An arginine on a strand of our target, ribosomal protein S8 from Agaricomycetes, offers a binder a positive charge, hydrogen-bond donors and backbone to pair with. Our starting design, a 90-residue minibinder, meets it with a loop and its first strand, while its second helix lies against the target's helices. Every structure and outcome here is computed, not measured.

Target: MPLPHDLCSQLQNAFRARNARVAVHHSTQNLGILGILLRSGFISSVTRGTFAAPDPAAFHRVSDSQKRIWADLKYRDDLPVLNDMELISKPSHRVFMDLSEIRLICSGRRAQTVKPLGMGEVAVVRTKEKEHEWLEAREALALKLSGEVICRAR

Starting binder: MKKVLKFLKKLSKNDKISKTDVYVLLLRLFVEDDDVFYMKNDDDGTLVLTVYDFKDNKLTFVIEVSKTMLKAFVYDADGKLIKLFTFRLR

Predicted complex (target, then binder):
């Protein structure tokens, strides 16, 4: 099973190469992270498909191992919109933050193990609330939900 | 397809749902429903989500979320618009 650092590396490599789009493993975690990146403005679209192309009909006909999520990458003035992406929570050391810690990093303050979020930087939070499983850190704060802080992107 | 209809029904019961609440619910829908195959965020901040009824191959839902409105367009297999749902966002 691909890990979140696989997505971070794939996105950074694709942006550095100036690719128009990238295909990643189809998983709930990758969908959640990419959805947050999409509504935060780092990528322009997300499509279900296969290893060959974004293709919704073919997606339903192929095996799970052949399923992919395709992300269209975003550039401004010939520069990547996504400059850096980094795991925060790792299998060897999971990072869970309560509301006070999330408030700290969103307000420019250091939490115990996490640096403050910079201007334009987002963090992906996974909560236990089924209806709100995937949130950006500021959204999580507004909804008064906390959880695992998966990654940050700028 | 039943998850898209449940989503629209939930909206009709909540007159005060915000754009943020809608964005969170749409991401949940995208993650949980394989028929939701496409999400796009336009430069003006309009989120577009497209759902295709793969099993029946009959209906396409296009959900557009702007600053003040959610619109759900329903197209038949020939691409003809047959229904439009409109919800005002808080």
């Amino acid at each position: 099973m691909p890990l979140p650092h696989d997505l971070c590396s794939q996105l950074q490599n694709a942006f550095r190469a100036r690719n128009a789009r990238v295909a990643v493993h189809h998983s709930t975690q990758n969908l959640g992270i990419l959805g947050i990146l999409l509504r935060s403005g780092f990528i322009s679209s997300v499509t279900r498909g296969t290893f060959a192309a974004p293709d919704p009909a073919a997606f339903h006909r192929v095996s799970d191992s052949q399923k992919r999520i395709w992300a269209d990458l975003k550039y401004r003035d010939d520069l990547p919109v996504l400059n850096d992406m980094e795991l925060i929570s790792k299998p060897s050391h999971r990072v869970f933050m309560d509301l006070s810690e999330i408030r700290l990093i969103c307000s420019g303050r250091r939490a115990q193990t996490v640096k403050p979020l910079g201007m334009g930087e987002v963090a992906v939070v996974r909560t236990k609330e089924k209806e709100h499983e995937w949130l950006e850190a500021r959204e999580a704060l507004a909804l008064k939900l906390s959880g695992e802080v998966i990654c940050r992107a700028r | 397809m039943k998850k898209v209809l449940k989503f629209l029904k939930k909206l009709s019961k909540n007159d005060k749902i915000s754009k943020t609440d809608v964005y969170v619910l749409l991401l949940r829908l995208f993650v949980e429903d394989d028929d939701v195959f496409y999400m796009k965020n336009d430069d003006d901040g309009t989120l577009v989500l497209t759902v295709y009824d793969f099993k029946d191959n009959k209906l396409t839902f296009v959900i557009e979320v702007s600053k003040t409105m959610l619109k759900a367009f329903v197209y038949d297999a020939d691409g003809k618009l047959i229904k439009l749902f409109t919800f005002r966002l808080r």

That arginine is the target's Arg48. We compare each variant with the best design so far.

## Positions 25 and 32

Bearing tyrosine in place of Leu25 and aspartate in place of Glu32, the binder is predicted to bind far less strongly. Leu25 only grazes the target's Glu131, and Glu32 and both replacements make no lasting contact. The binder's Tyr23 loses its backbone hydrogen bond to the target's Arg39, but the contacts hardly explain so large a drop.

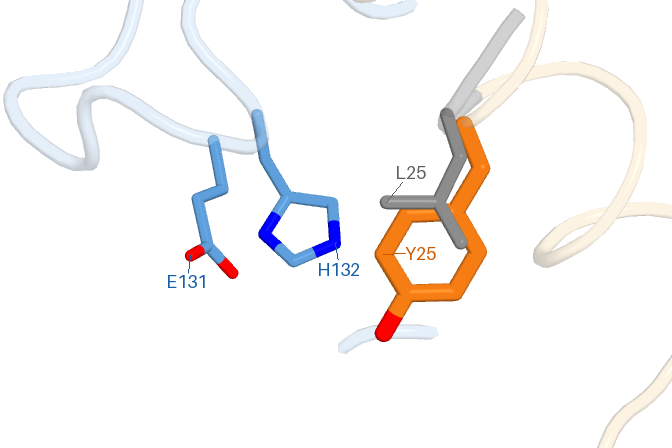
Tyrosine replaces Leu25 near Glu131 and His132, with the old side chain gray, the new one orange and target residues blue. Each close-up shows one of several predicted models, with close polar atoms joined by dashes; the text goes by what most predictions agree on, which may be fewer bonds.

## Position 37

With glutamine in place of Phe37, the modelled binder holds the target more firmly. Phenylalanine rests on the target's Pro56 and pairs with Arg48 backbone to backbone. Glutamine keeps Pro56, adds the target's Thr47, and bonds to the Arg48 backbone through its side chain. A polar amide seems to suit this strand edge, and we carry it forward.

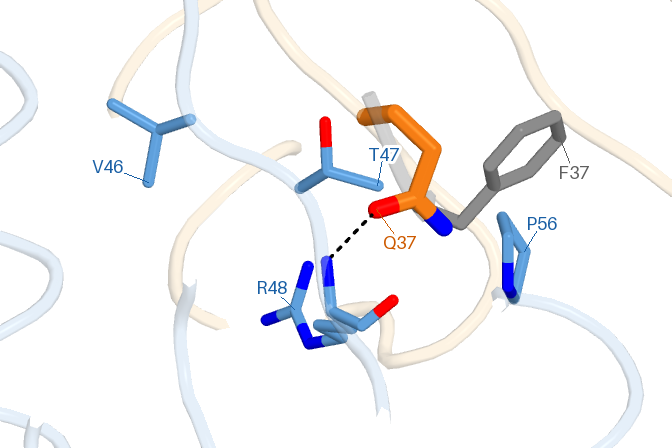
Glutamine replaces Phe37 beside the target's Thr47, Arg48 and Pro56.

## Position 34

Were the binder to take on tyrosine in place of Asp34, we would expect a large loss of binding. Aspartate forms a salt bridge with the target's Arg48 and lies against its Phe59. With tyrosine, the complex cannot be placed reliably, probably because a bulky, neutral ring cannot answer the arginine's charge.

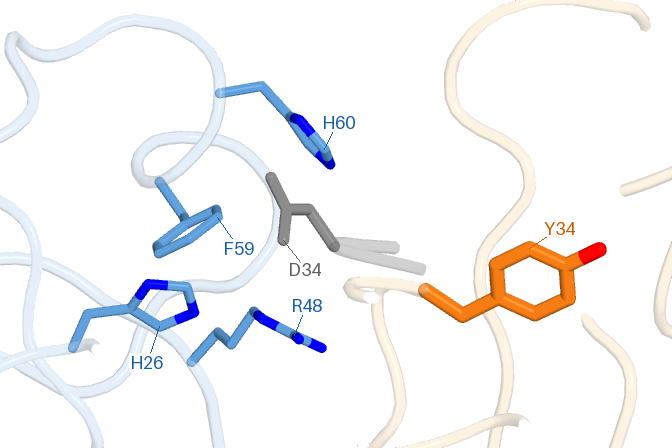
Tyrosine replaces Asp34 near the target's Arg48, Phe59 and His60.

## Position 39

Bearing leucine in place of Met39, the binder is predicted to bind less strongly. Methionine lies against the target's Ser45, whereas leucine merely brushes Ser45 and Leu38. The binder's Val31 also leaves the target's Thr28. An unbranched, flexible chain may fit better here.

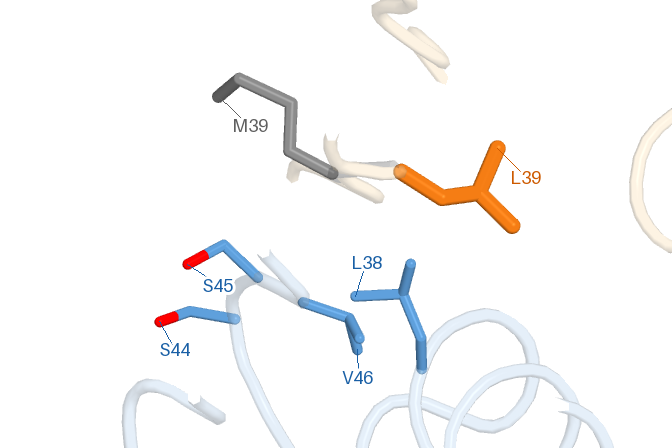
Leucine replaces Met39 near the target's Leu38 and Ser45.

## Positions 26 and 27

With alanine in place of Leu26 and serine in place of Leu27, the modelled hold is weaker. Position 26 makes no stable contact either way. Leu27 covers the target's Gly35 and Ile36, and serine trades that nonpolar contact for a hydrogen bond to its Arg39. The binder's Asp43 gains salt bridges with the target's Lys74 and Arg76, evidently without making up the difference.

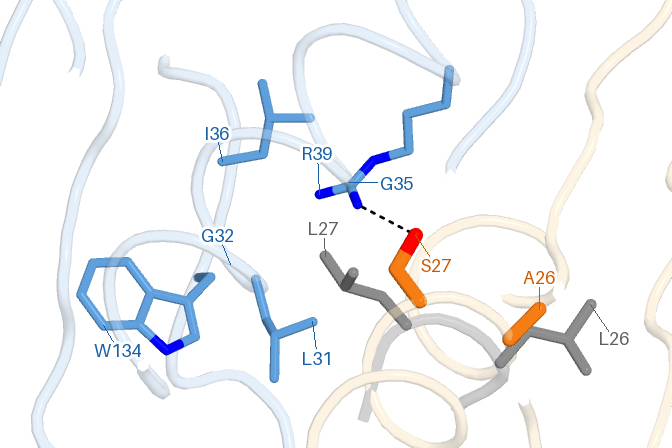
Serine replaces Leu27 and alanine replaces Leu26, with the target's Gly35, Ile36 and Arg39 shown.

## Positions 23 and 27

Were we to put phenylalanine in place of Tyr23 and asparagine in place of Leu27, predicted binding would fall sharply. Phenylalanine still leans on the target's Arg39, but the backbone hydrogen bond goes. Asparagine bonds to Arg39 and keeps the target's Gly35 while giving up Ile36. Again a polar residue at 27 accompanies a loss, though either substitution could be responsible.

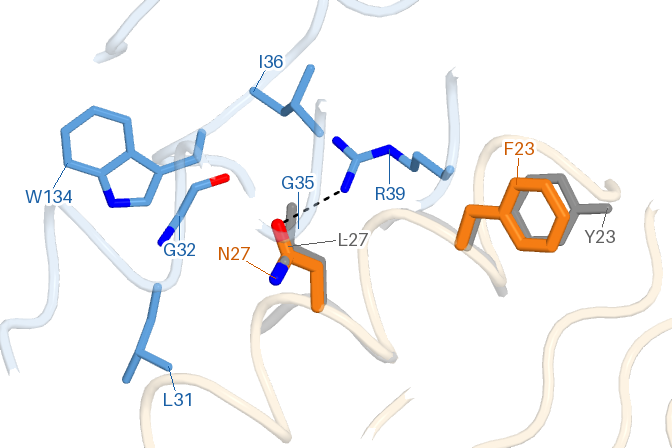
Asparagine replaces Leu27 and phenylalanine replaces Tyr23 near the target's Gly35, Ile36 and Arg39.

## Positions 21 and 25

Bearing glutamate in place of Asp21 and glycine in place of Leu25, the binder is predicted to bind more strongly. Aspartate only skims the target's Leu143, while the longer glutamate reaches a hydrogen bond with its His132. Position 25 has no lasting contact before or after. The added reach is a plausible cause, but we cannot separate the substitutions. Both join Gln37 in the best design so far.

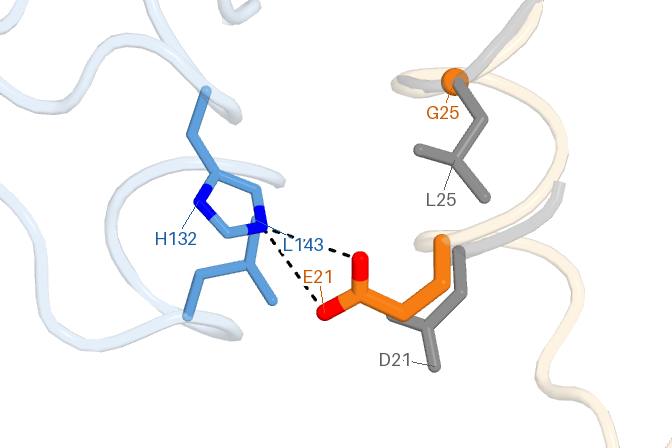
Glutamate replaces Asp21 and glycine replaces Leu25, with the target's His132 and Leu143 shown.

## Positions 26 and 27 again

With alanine in place of Leu26 and serine in place of Leu27 on this updated binder, the computed hold is far weaker. Leu27 by now covers the target's Trp134 as well as Gly35 and Ile36, and the variant finds no dependable binding position. Perhaps a helix that now contains Gly25 tolerates losing these leucines less well.

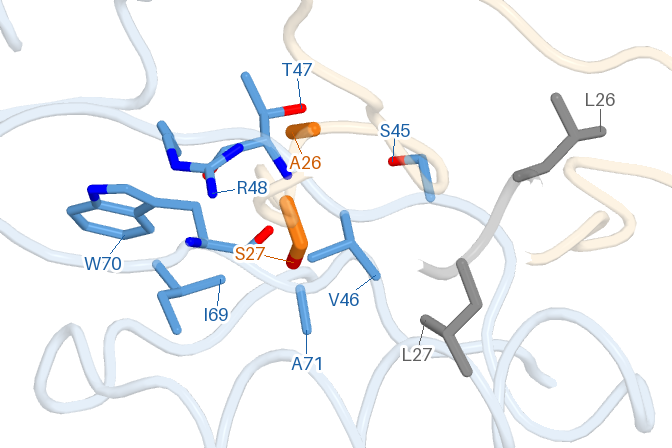
The Ala26 and Ser27 variant is laid onto the earlier design's pose, with target residues including Val46, Arg48 and Trp70.

## Positions 35 and 39

Were the binder to take on threonine in place of Asp35 and isoleucine in place of Met39, we would expect much weaker binding. Threonine gives up aspartate's hydrogen bond to the target's His60. Isoleucine settles against the target's Leu38 and pairs backbones with Val46, where methionine now makes only glancing contacts. Yet the binder's Leu27 leaves the target's Ile36 and Trp134, so a local gain may come at a cost elsewhere.

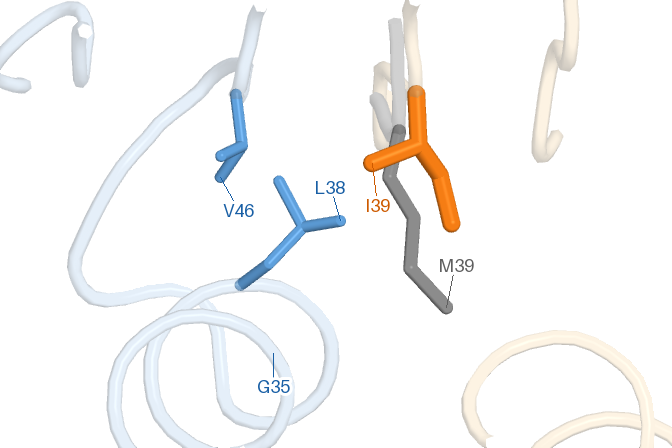
Isoleucine replaces Met39 near the target's Gly35, Leu38 and Val46.

## Positions 3 and 41

Bearing tyrosine in place of Lys3 and leucine in place of Asn41, the binder is predicted to bind far less strongly. Position 3 never settles on the target. Asn41 has no lasting contact in the best design so far, while leucine meets the target's Leu38 and Arg39 and pairs backbones with Ser44. Meanwhile the binder's helix loses contact with the target's Leu143 and Trp134, and its Tyr23 bond to Arg39.

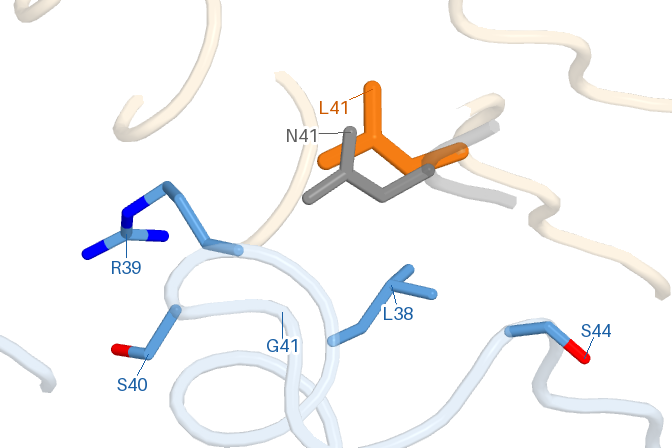
Leucine replaces Asn41 beside the target's Leu38, Arg39 and Ser44.

## Positions 28 and 37

With glutamine in place of Arg28 and asparagine in place of Gln37, the modelled binder holds the target about as firmly. Gln28 stays against the target's Glu131 and adds hydrogen bonding to Glu133. Asn37 keeps the target's Pro56 and pairs backbones with Arg48. These gains may be offset by lost contacts with the target's Arg39, Val46 and Trp134. We keep Arg28 and Gln37.

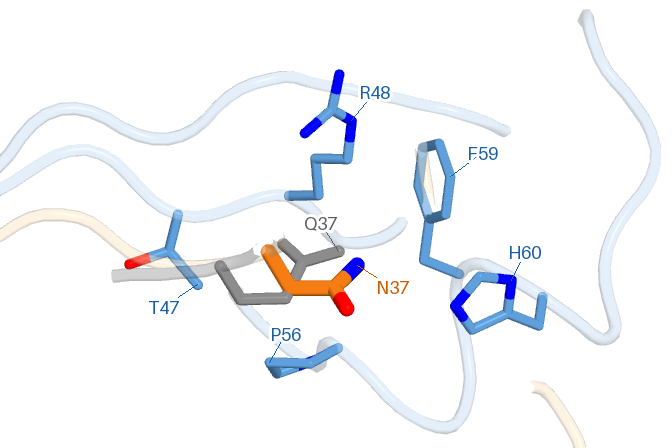
Asparagine replaces Gln37 near the target's Thr47, Arg48 and Pro56.

## Position 26

Were alanine alone to stand in place of Leu26, the predicted loss would be large. Neither residue makes a stable contact with the target, so the interface offers no explanation. Leucine probably supports the binder's own fold. This also means we cannot simply blame Ser27 for the earlier paired losses.

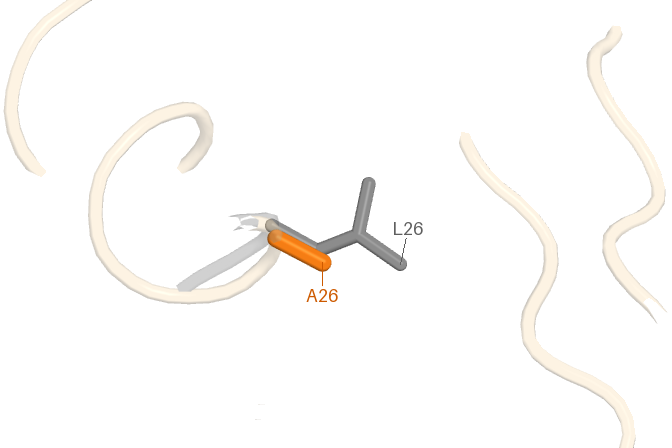
Alanine replaces Leu26, with no target residue close enough to be drawn.

## Position 41

Bearing only leucine in place of Asn41, the binder is predicted to bind less strongly. Leucine again meets the target's Leu38, Arg39 and Ser44, but the binder's Tyr23, Leu27 and Tyr38 lose contacts with the target's Arg39, Trp134 and Val46, respectively. The new contact may pull the binder out of position. The drop is smaller than with Tyr3 included, suggesting that tyrosine adds its own cost.

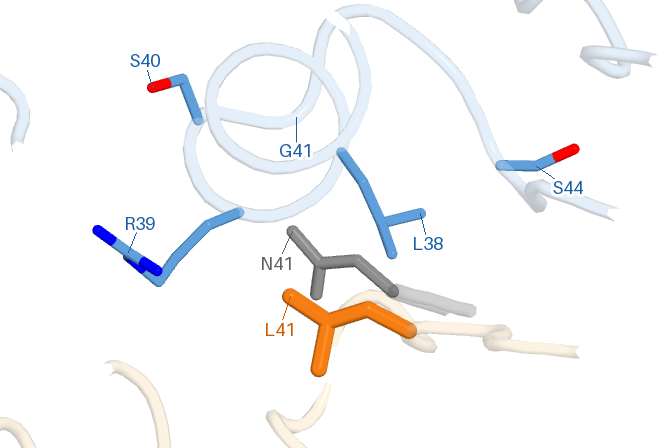
Leucine replaces Asn41, with the target's Leu38, Arg39 and Ser44 nearby.

## Positions 26 and 30

With alanine in place of Leu26 and aspartate in place of Phe30, the computed hold is far weaker. Phe30 lies against the target's Leu31 and Val46, and its backbone bonds to Arg48. The variant has no reliable placement, but Ala26 is costly alone, so we cannot yet judge the aspartate.

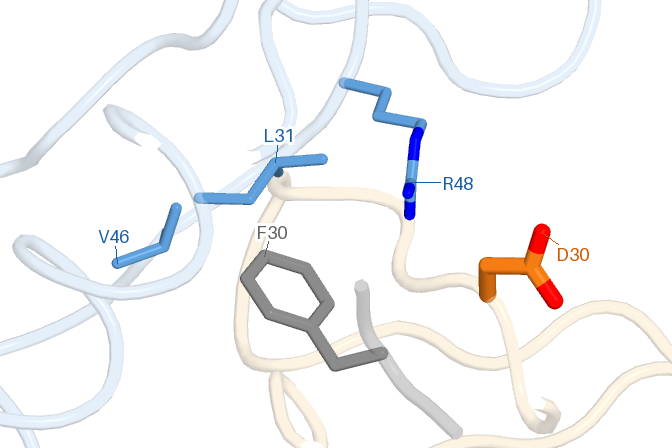
The variant with aspartate replacing Phe30 is laid onto the earlier design's pose, beside the target's Leu31, Val46 and Arg48.

## Positions 24 and 28

Were the binder to take on isoleucine in place of Val24 and valine in place of Arg28, we would expect weaker binding. Isoleucine keeps valine's contacts with the target's His132 and Leu135. Val28 only skims the target's loop around Glu131, where arginine rests, and the binder's Thr20 and Phe54 lose contacts too. That charged loop may prefer a longer, polar partner, though Ile24 could share the blame.

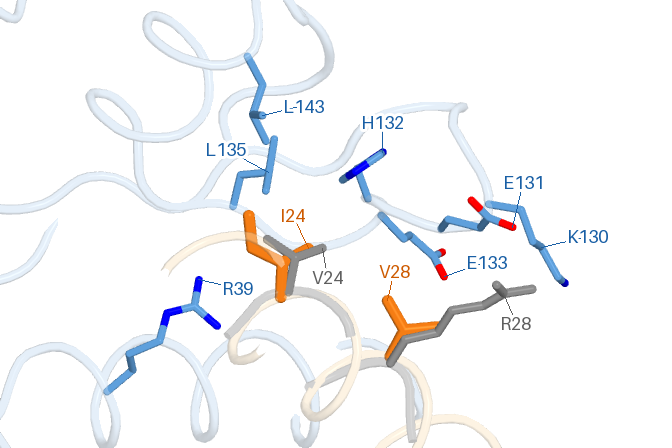
Isoleucine replaces Val24 and valine replaces Arg28 near the target's Glu131, His132 and Leu135.

## Positions 3 and 38

Bearing tyrosine in place of Lys3 and tryptophan in place of Tyr38, the binder is predicted to bind far less strongly. Position 3 again makes no lasting contact. Tryptophan leans on the target's Thr47 but loses Tyr38's backbone pairing with Val46, and the binder's Asp35 releases the target's His60. The larger ring may disturb the strand, although Tyr3 is already suspect.

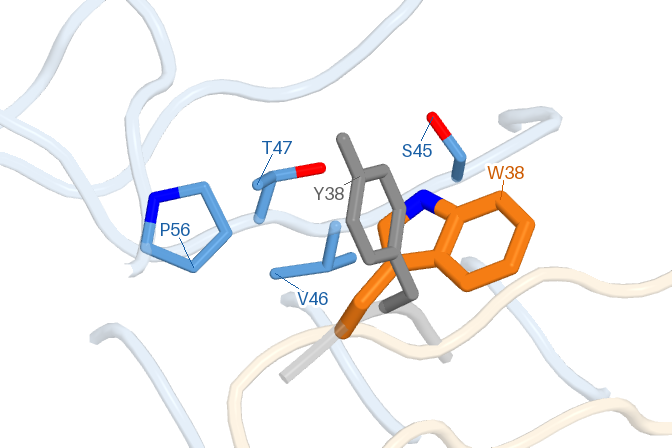
Tryptophan replaces Tyr38 beside the target's Ser45, Val46 and Thr47.

## Position 30

With aspartate alone in place of Phe30, the modelled hold is far weaker, and the complex again cannot be placed with confidence. So this substitution is costly even with Leu26 intact. Although the target's Arg48 is close, the side chain faces its nonpolar Leu31 and Val46, where a small, charged group is probably a poor replacement for a ring.

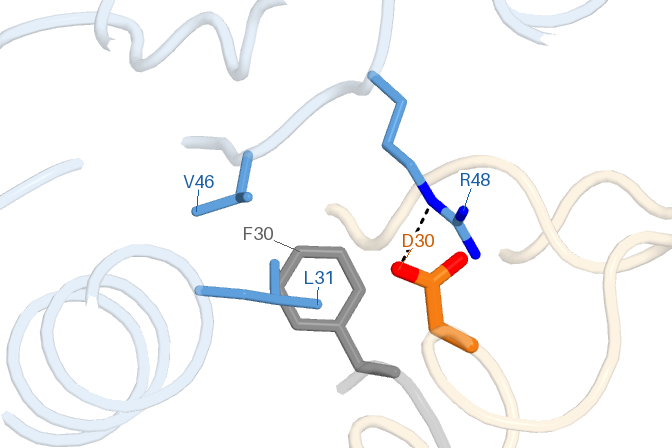
Aspartate replaces Phe30 in the variant laid onto the earlier design's pose, near the target's Leu31, Val46 and Arg48.

## What this target wants

The best design overall carries Glu21, Gly25 and Gln37. It is predicted to bind far more strongly than the start, with a confidently modelled interface.

Final binder: MKKVLKFLKKLSKNDKISKTEVYVGLLRLFVEDDDVQYMKNDDDGTLVLTVYDFKDNKLTFVIEVSKTMLKAFVYDADGKLIKLFTFRLR

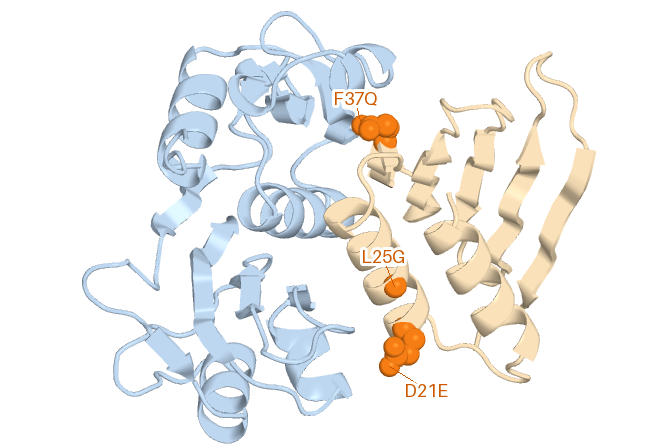
The final complex shows the target in pale blue, the binder in pale orange and the changed side chains as orange spheres.

Around the target's Arg48, the predictions favor an acidic residue at binder position 34 and glutamine over phenylalanine at 37. Beside them, the binder's Asp35 bonds to the target's His60, Tyr38 pairs with Val46, and methionine fares better than leucine at 39.

Along the binder's helix, they favor a large nonpolar side chain at 30 against the target's Leu31 and Val46. Less certainly, since these positions changed only in pairs, they favor leucine at 27 over the target's Gly35, Ile36 and Trp134, glutamate at 21 reaching His132, and a long polar residue at 28 beside Glu131.

They argue against tyrosine at binder position 34, aspartate at 30 and leucine at 41, despite that leucine's added contacts. And they favor keeping the binder's Leu26, which matters without any steady contact with the target.